# Designing a minibinder for a DUF4174 domain-containing protein

This site on a DUF4174 domain-containing protein from Phaeodactylibacter sp. poses a mixed chemical problem. A binder must cover tryptophan, leucine, proline and methionine side chains while accommodating acidic groups and a helix rich in lysine and arginine.

Target sequence: MKKYILFFSSLIMIKFVTAQNMESHLWQDRVILLFTASRQQANFQKQLLILTENPEEVTDRNLAVYTILPDGGQQPDGNALPATQAQAFYSTYGITPGIGFTFVLIGKDGTEKIRKDQPVSAGELFSLIDSMPMRKAEMKKAGRREKKKN

Starting binder, 73 residues: SRERARRALLRLLEFAPSGELRRTMARFLRRLEERGELDPLDNFDQAAAYLAEQGVPEAAYAEVRAEFEEAMR

Initially, binder helix 2 lies against the target's E23, L26, W27 and Q28. Binder helix 3 also reaches target W27, along with D109, K113 and the helical stretch from P133 to R145. All structures and binding effects here are predictions, and experiments might show otherwise.

## 1. D42E

Problem: What does D42E, a longer acid in binder helix 3, do to the starting design?

Solution: It is predicted to impair binding. D42 rests against target K141 and forms salt bridges with R144 and R145, whereas the mutant has no reliable bound arrangement. The charge is unchanged, so reach probably matters.

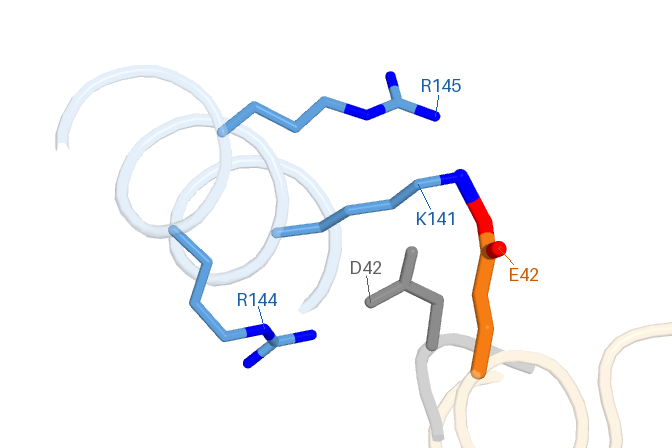
D42E is shown with the old side chain in gray, the new one in orange and target K141, R144 and R145 in blue. Dashes in these pictures mark polar contacts in a single prediction; only those that persist from model to model count as bonds in the text.

## 2. D42Q

Problem: How does a neutral amide at the same position, D42Q, fare?

Solution: This design underperforms in silico. Glutamine cannot reproduce the salt bridges to target R144 and R145, and the binder's placement becomes uncertain. Together, the two replacements suggest that a short acid suits this basic patch.

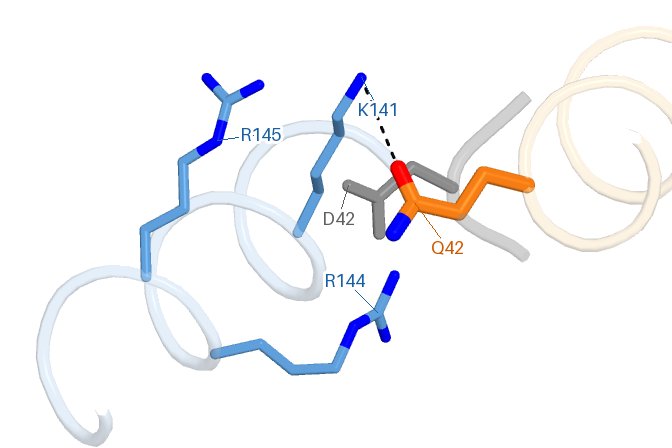
D42Q appears beside target K141, R144 and R145.

## 3. F28W

Problem: What follows from F28W, which enlarges an aromatic residue in binder helix 2?

Solution: It is expected to reduce affinity sharply. F28 nestles against target W27 and Q28, but no convincing complex emerges with tryptophan. The fused rings may be too bulky for that space.

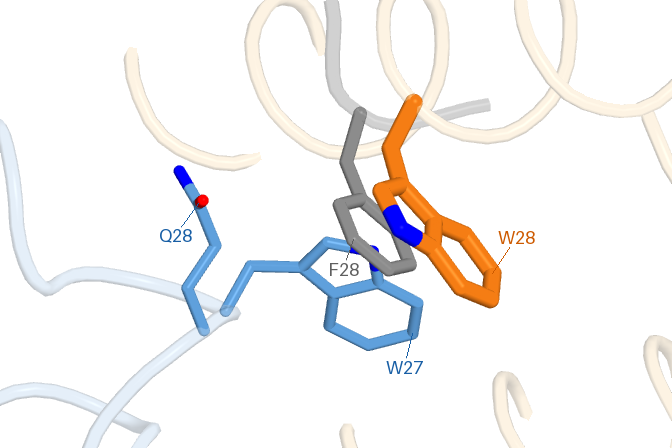
F28W is drawn with target W27 and Q28.

## 4. Q54E

Problem: Q54E turns an amide in binder helix 3 into an acid. What is the effect?

Solution: The mutation is predicted to impair binding. Q54 touches target D109 and hydrogen bonds to its side chain and backbone. The mutant's contacts are uncertain, but glutamate lacks the amide's donor group and would plausibly repel that aspartate.

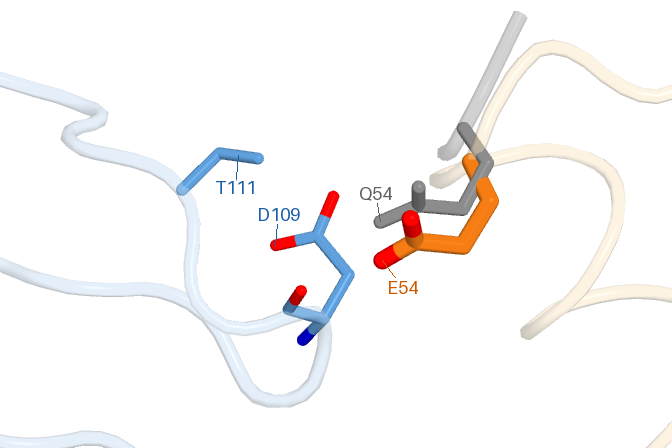
Q54E is shown near target D109 and T111.

## 5. L41V

Problem: How does the binder respond to L41V, a smaller hydrophobic residue in helix 3?

Solution: Predicted binding is about the same, and the mutation is not kept. Valine leans on target R144 as leucine does, suggesting that leucine's extra carbon adds little.

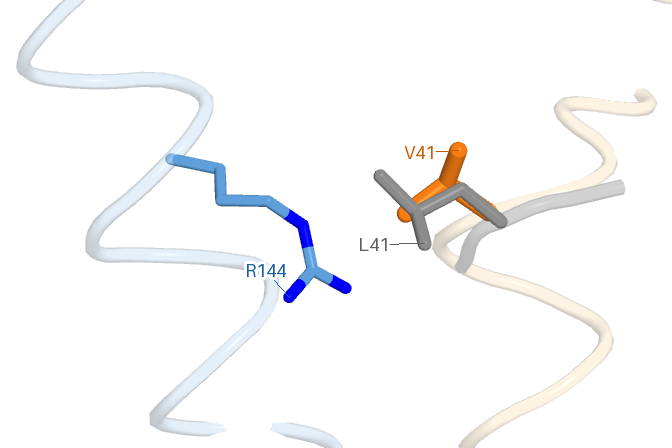
L41V appears with target R144.

## 6. Y50W

Problem: What happens when Y50W exchanges one large aromatic for another in binder helix 3?

Solution: The design performs on a par with the start in silico, so tyrosine stays. Both residues lie against target W27, D109 and M134. A broad ring surface seems more important here than tyrosine's hydroxyl.

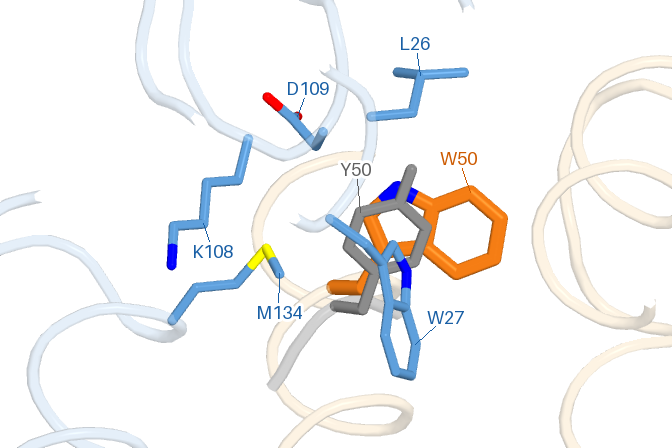
Y50W is drawn among target L26, W27, K108, D109 and M134.

## 7. Y50H

Problem: How does a smaller ring, Y50H, compare?

Solution: It is expected to reduce affinity. Tyrosine's packing against target W27, D109 and M134 gives way to an ill-defined complex. Histidine is aromatic too, but perhaps too small and polar to cover this surface.

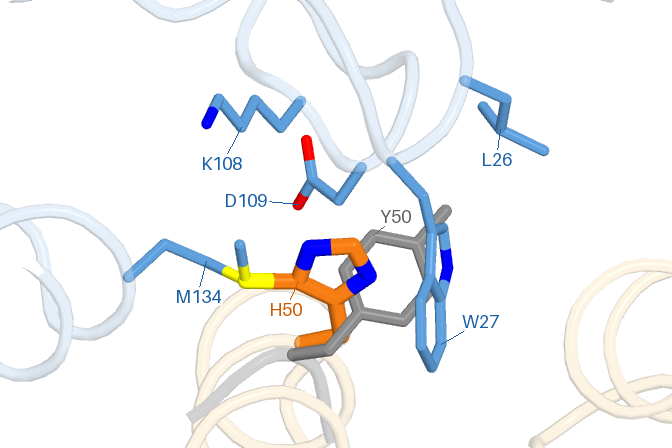
Y50H is shown with target L26, W27, K108, D109 and M134.

## 8. A49P

Problem: What does A49P, in binder helix 3, do?

Solution: The design underperforms severely in silico. A49 sits against target P133 and M134, while the proline variant cannot be placed with confidence. Proline lacks the backbone hydrogen needed for helical hydrogen bonding and probably distorts this helix.

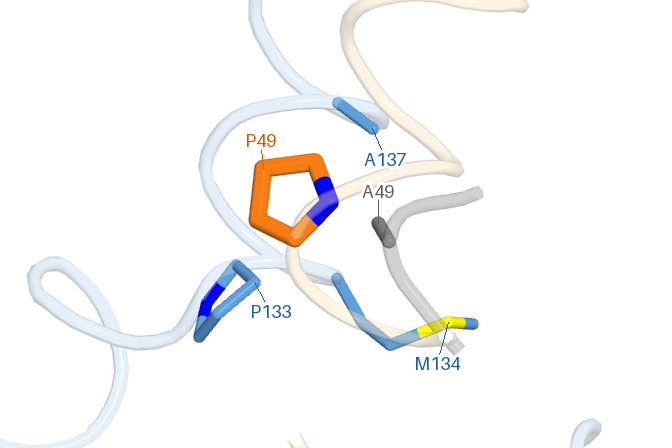
A49P is laid onto the earlier design's pose, beside target P133, M134 and A137.

## 9. E53A

Problem: E53A trims an acid in binder helix 3 to a methyl group. What results?

Solution: It is predicted to impair binding greatly. E53 forms a salt bridge with target K113, hydrogen bonds to the M134 backbone and touches D109, P133 and M134. Alanine leaves no dependable binding mode. Those interactions apparently outweigh any repulsion between E53 and target D109.

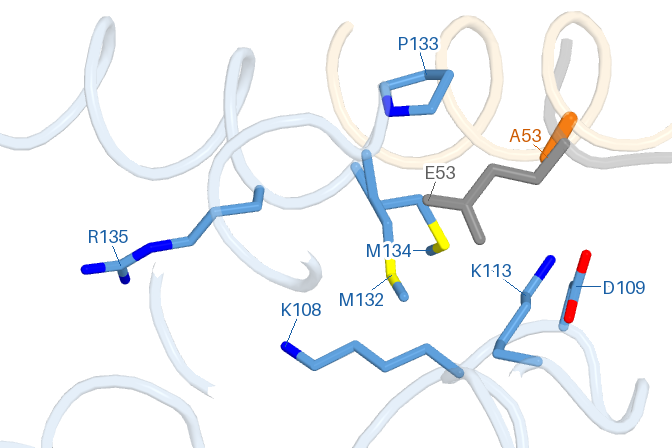
E53A appears among target residues including D109, K113, P133 and M134.

## 10. M25K

Problem: The starting sequence is still the best design so far. How does M25K, in binder helix 2, compare?

Solution: It is predicted to improve binding and becomes the best design so far. Lysine, like methionine, lies against target W27. Elsewhere, binder T24 gains a hydrogen bond to target W27, and binder Q46 bonds to that tryptophan's backbone and touches target M134. Binder L29 and A47 lose contact with W27, and binder D45 loses its salt bridge to target K140.

Lysine offers a flexible hydrocarbon stem and a positive tip, both compatible with an aromatic ring. The benefit may come from the surrounding hydrogen bonds that it permits.

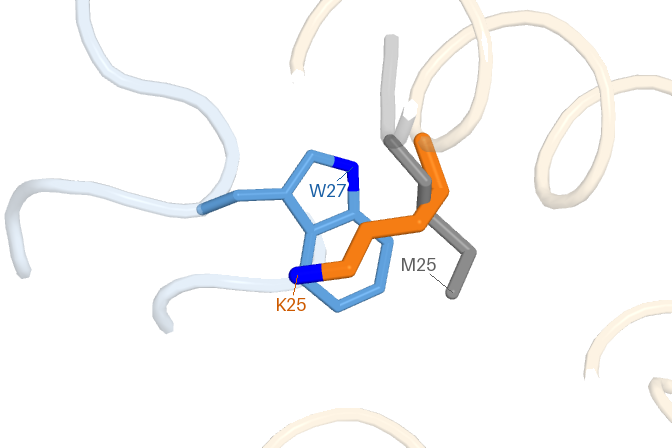
M25K is drawn beside target W27.

## 11. Y50K

Problem: With M25K carried forward, what does Y50K do in binder helix 3?

Solution: It is expected to reduce affinity substantially. Tyrosine covers target W27, D109 and M134, whereas lysine yields no trustworthy complex. Lysine could in principle pair with D109, but the tryptophan, histidine and lysine results together point to a need for a large ring.

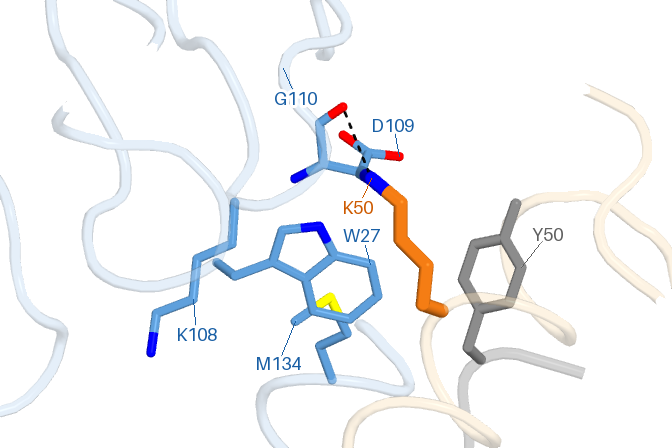
Y50K is shown with target W27, K108, D109, G110 and M134.

## 12. L21Y

Problem: What comes of adding an aromatic ring to binder helix 2 through L21Y?

Solution: This design underperforms the best design so far in silico. Leucine and tyrosine both touch target W27, so the contacts do not explain the difference.

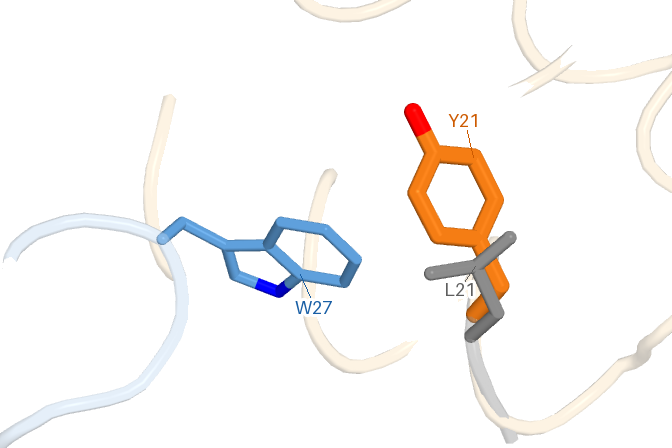
L21Y appears next to target W27.

## 13. E53K

Problem: How does E53K, a charge reversal in binder helix 3, fare?

Solution: It is predicted to impair binding severely. Glutamate pairs with target K113 and accepts a hydrogen bond from the M134 backbone. Lysine can fill neither role, and the mutant's position on the target is unresolved. As with alanine, losing the carboxylate is the likely cause.

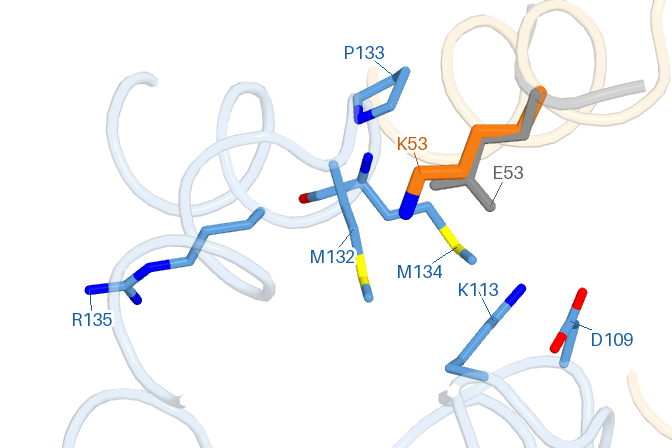
E53K is overlaid on the earlier design's pose, near target residues including D109, K113 and M134.

## 14. A49G

Problem: A49G removes a methyl group from binder helix 3. What is the consequence?

Solution: It is expected to enhance affinity, making M25K/A49G the best design so far. Alanine presses against target P133 and M134, while glycine only grazes them. Glycine usually costs helix stability, but here it may relieve crowding. That reading also fits the result with the bulkier proline.

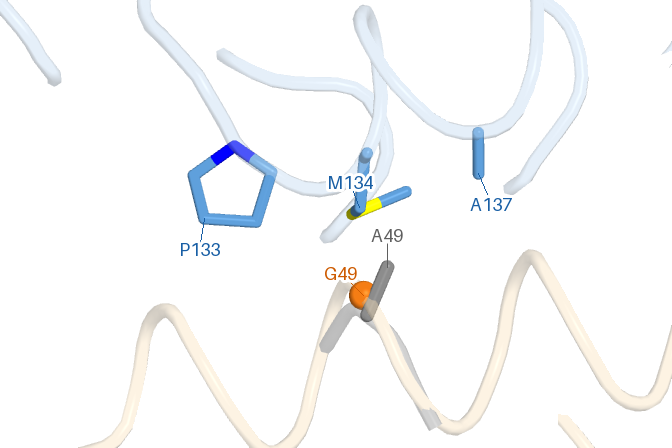
A49G is drawn with target P133, M134 and A137.

## 15. Q46F

Problem: What happens when Q46F replaces an amide with a phenyl ring in binder helix 3?

Solution: The design underperforms by a wide margin in silico. Q46 hydrogen bonds to the target's W27 backbone and touches M134. Phenylalanine contacts target W27, K108, M134 and E138, and binder Q54 gains a hydrogen bond to target D109. The broader packing apparently cannot compensate for the lost bond to the backbone.

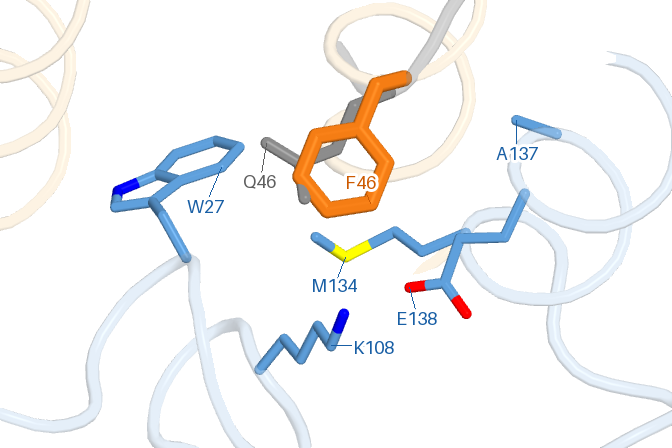
Q46F appears among target W27, K108, M134, A137 and E138.

## 16. R27V

Problem: What is the effect of R27V, a short nonpolar replacement in binder helix 2?

Solution: It is expected to reduce affinity greatly. Binder R27 forms a salt bridge with target E23, while valine makes no lasting contact. The hydrogen bonds from binder T24 and Q46 to target W27 also disappear, although binder Q54 gains one to target D109. The salt bridge may help hold helix 2 in register.

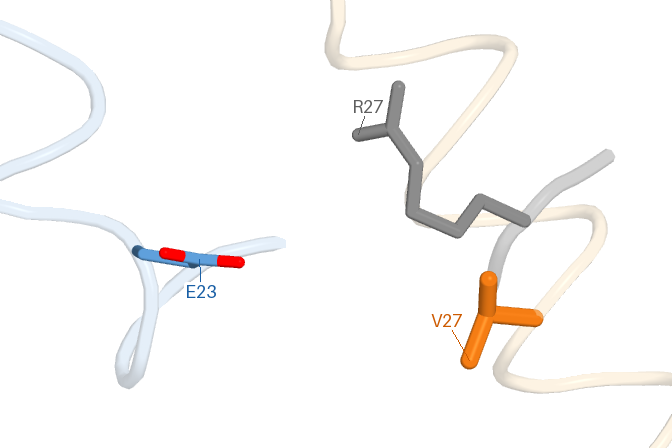
R27V is shown with target E23.

## 17. K25I

Problem: How does K25I, a branched hydrophobic residue in binder helix 2, perform?

Solution: It is predicted to impair binding markedly. Isoleucine still touches target W27, but binder T24 and Q46 lose their hydrogen bonds to that residue. T24 leaves target L26 and bonds to target E23, binder L21 meets L26, and binder E20 approaches the like-charged E23. Branching near the backbone may shift the helix out of the arrangement that lysine allows.

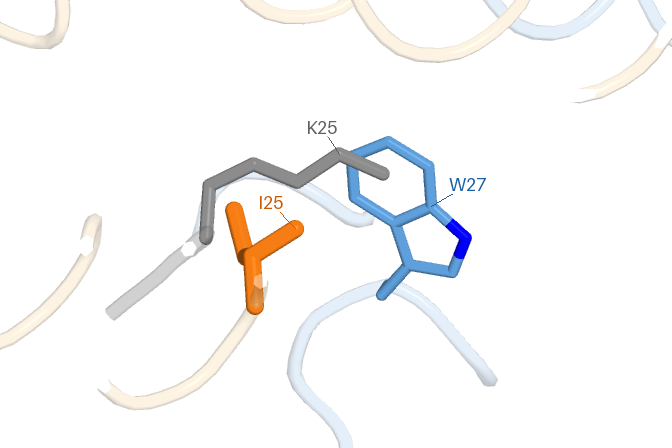
K25I is drawn next to target W27.

## 18. L41R

Problem: What does L41R, which adds a positive charge to binder helix 3, do?

Solution: It outperforms the best design so far in silico and is kept. Leucine by now only brushes target R144, whereas arginine lies against it despite their like charges. Arginines can stack, and nearby binder acids may offset the repulsion. A benefit from longer reach would fit valine's lack of effect, though the contacts do not settle the cause.

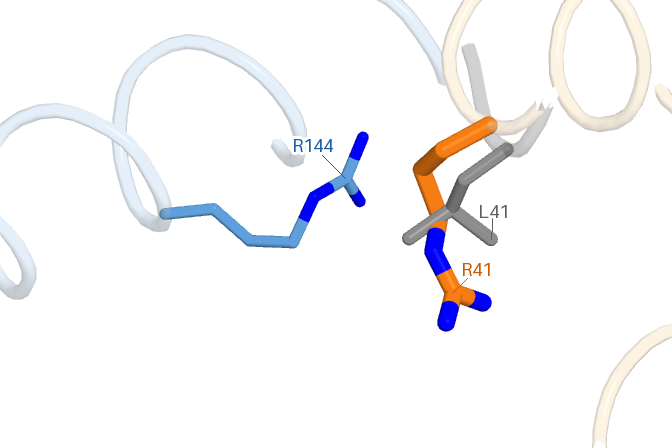
L41R appears beside target R144.

## The final design

The best design overall is M25K/L41R/A49G. It far outperforms the start in silico, and its interface is modelled with confidence.

Final sequence: SRERARRALLRLLEFAPSGELRRTKARFLRRLEERGELDPRDNFDQAAGYLAEQGVPEAAYAEVRAEFEEAMR

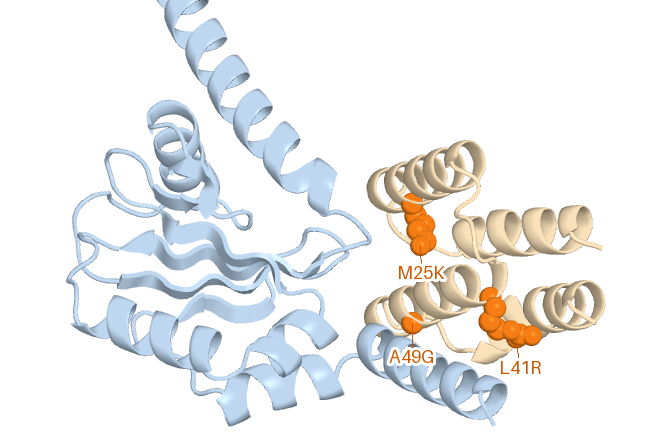
The whole final complex shows the target in pale blue and the binder in pale orange, with side chains that differ from the start as orange spheres.

## What this target wants from a binder

Around target W27, the predictions favor packing combined with hydrogen bonds. The binder supplies phenylalanine at 28, a large aromatic at 50, leucine at 21 and flexible lysine at 25, with T24 and Q46 as polar partners. Opposite target P133 and M134, glycine is preferred at binder position 49.

The predictions also favor well-placed charges. Binder R27 pairs with target E23, and binder E53 with target K113. The short acid at binder position 42 engages target K141, R144 and R145, supported by binder D39 and D45. Amid these acids, arginine is favored at 41.

The changes to avoid, by the same predictions, are breaking these charge pairs, lengthening the acid at 42 and adding one at 54. Proline at 49, isoleucine at 25, histidine or lysine at 50, and added aromatic bulk at 21, 28 or 46 are also expected to reduce affinity.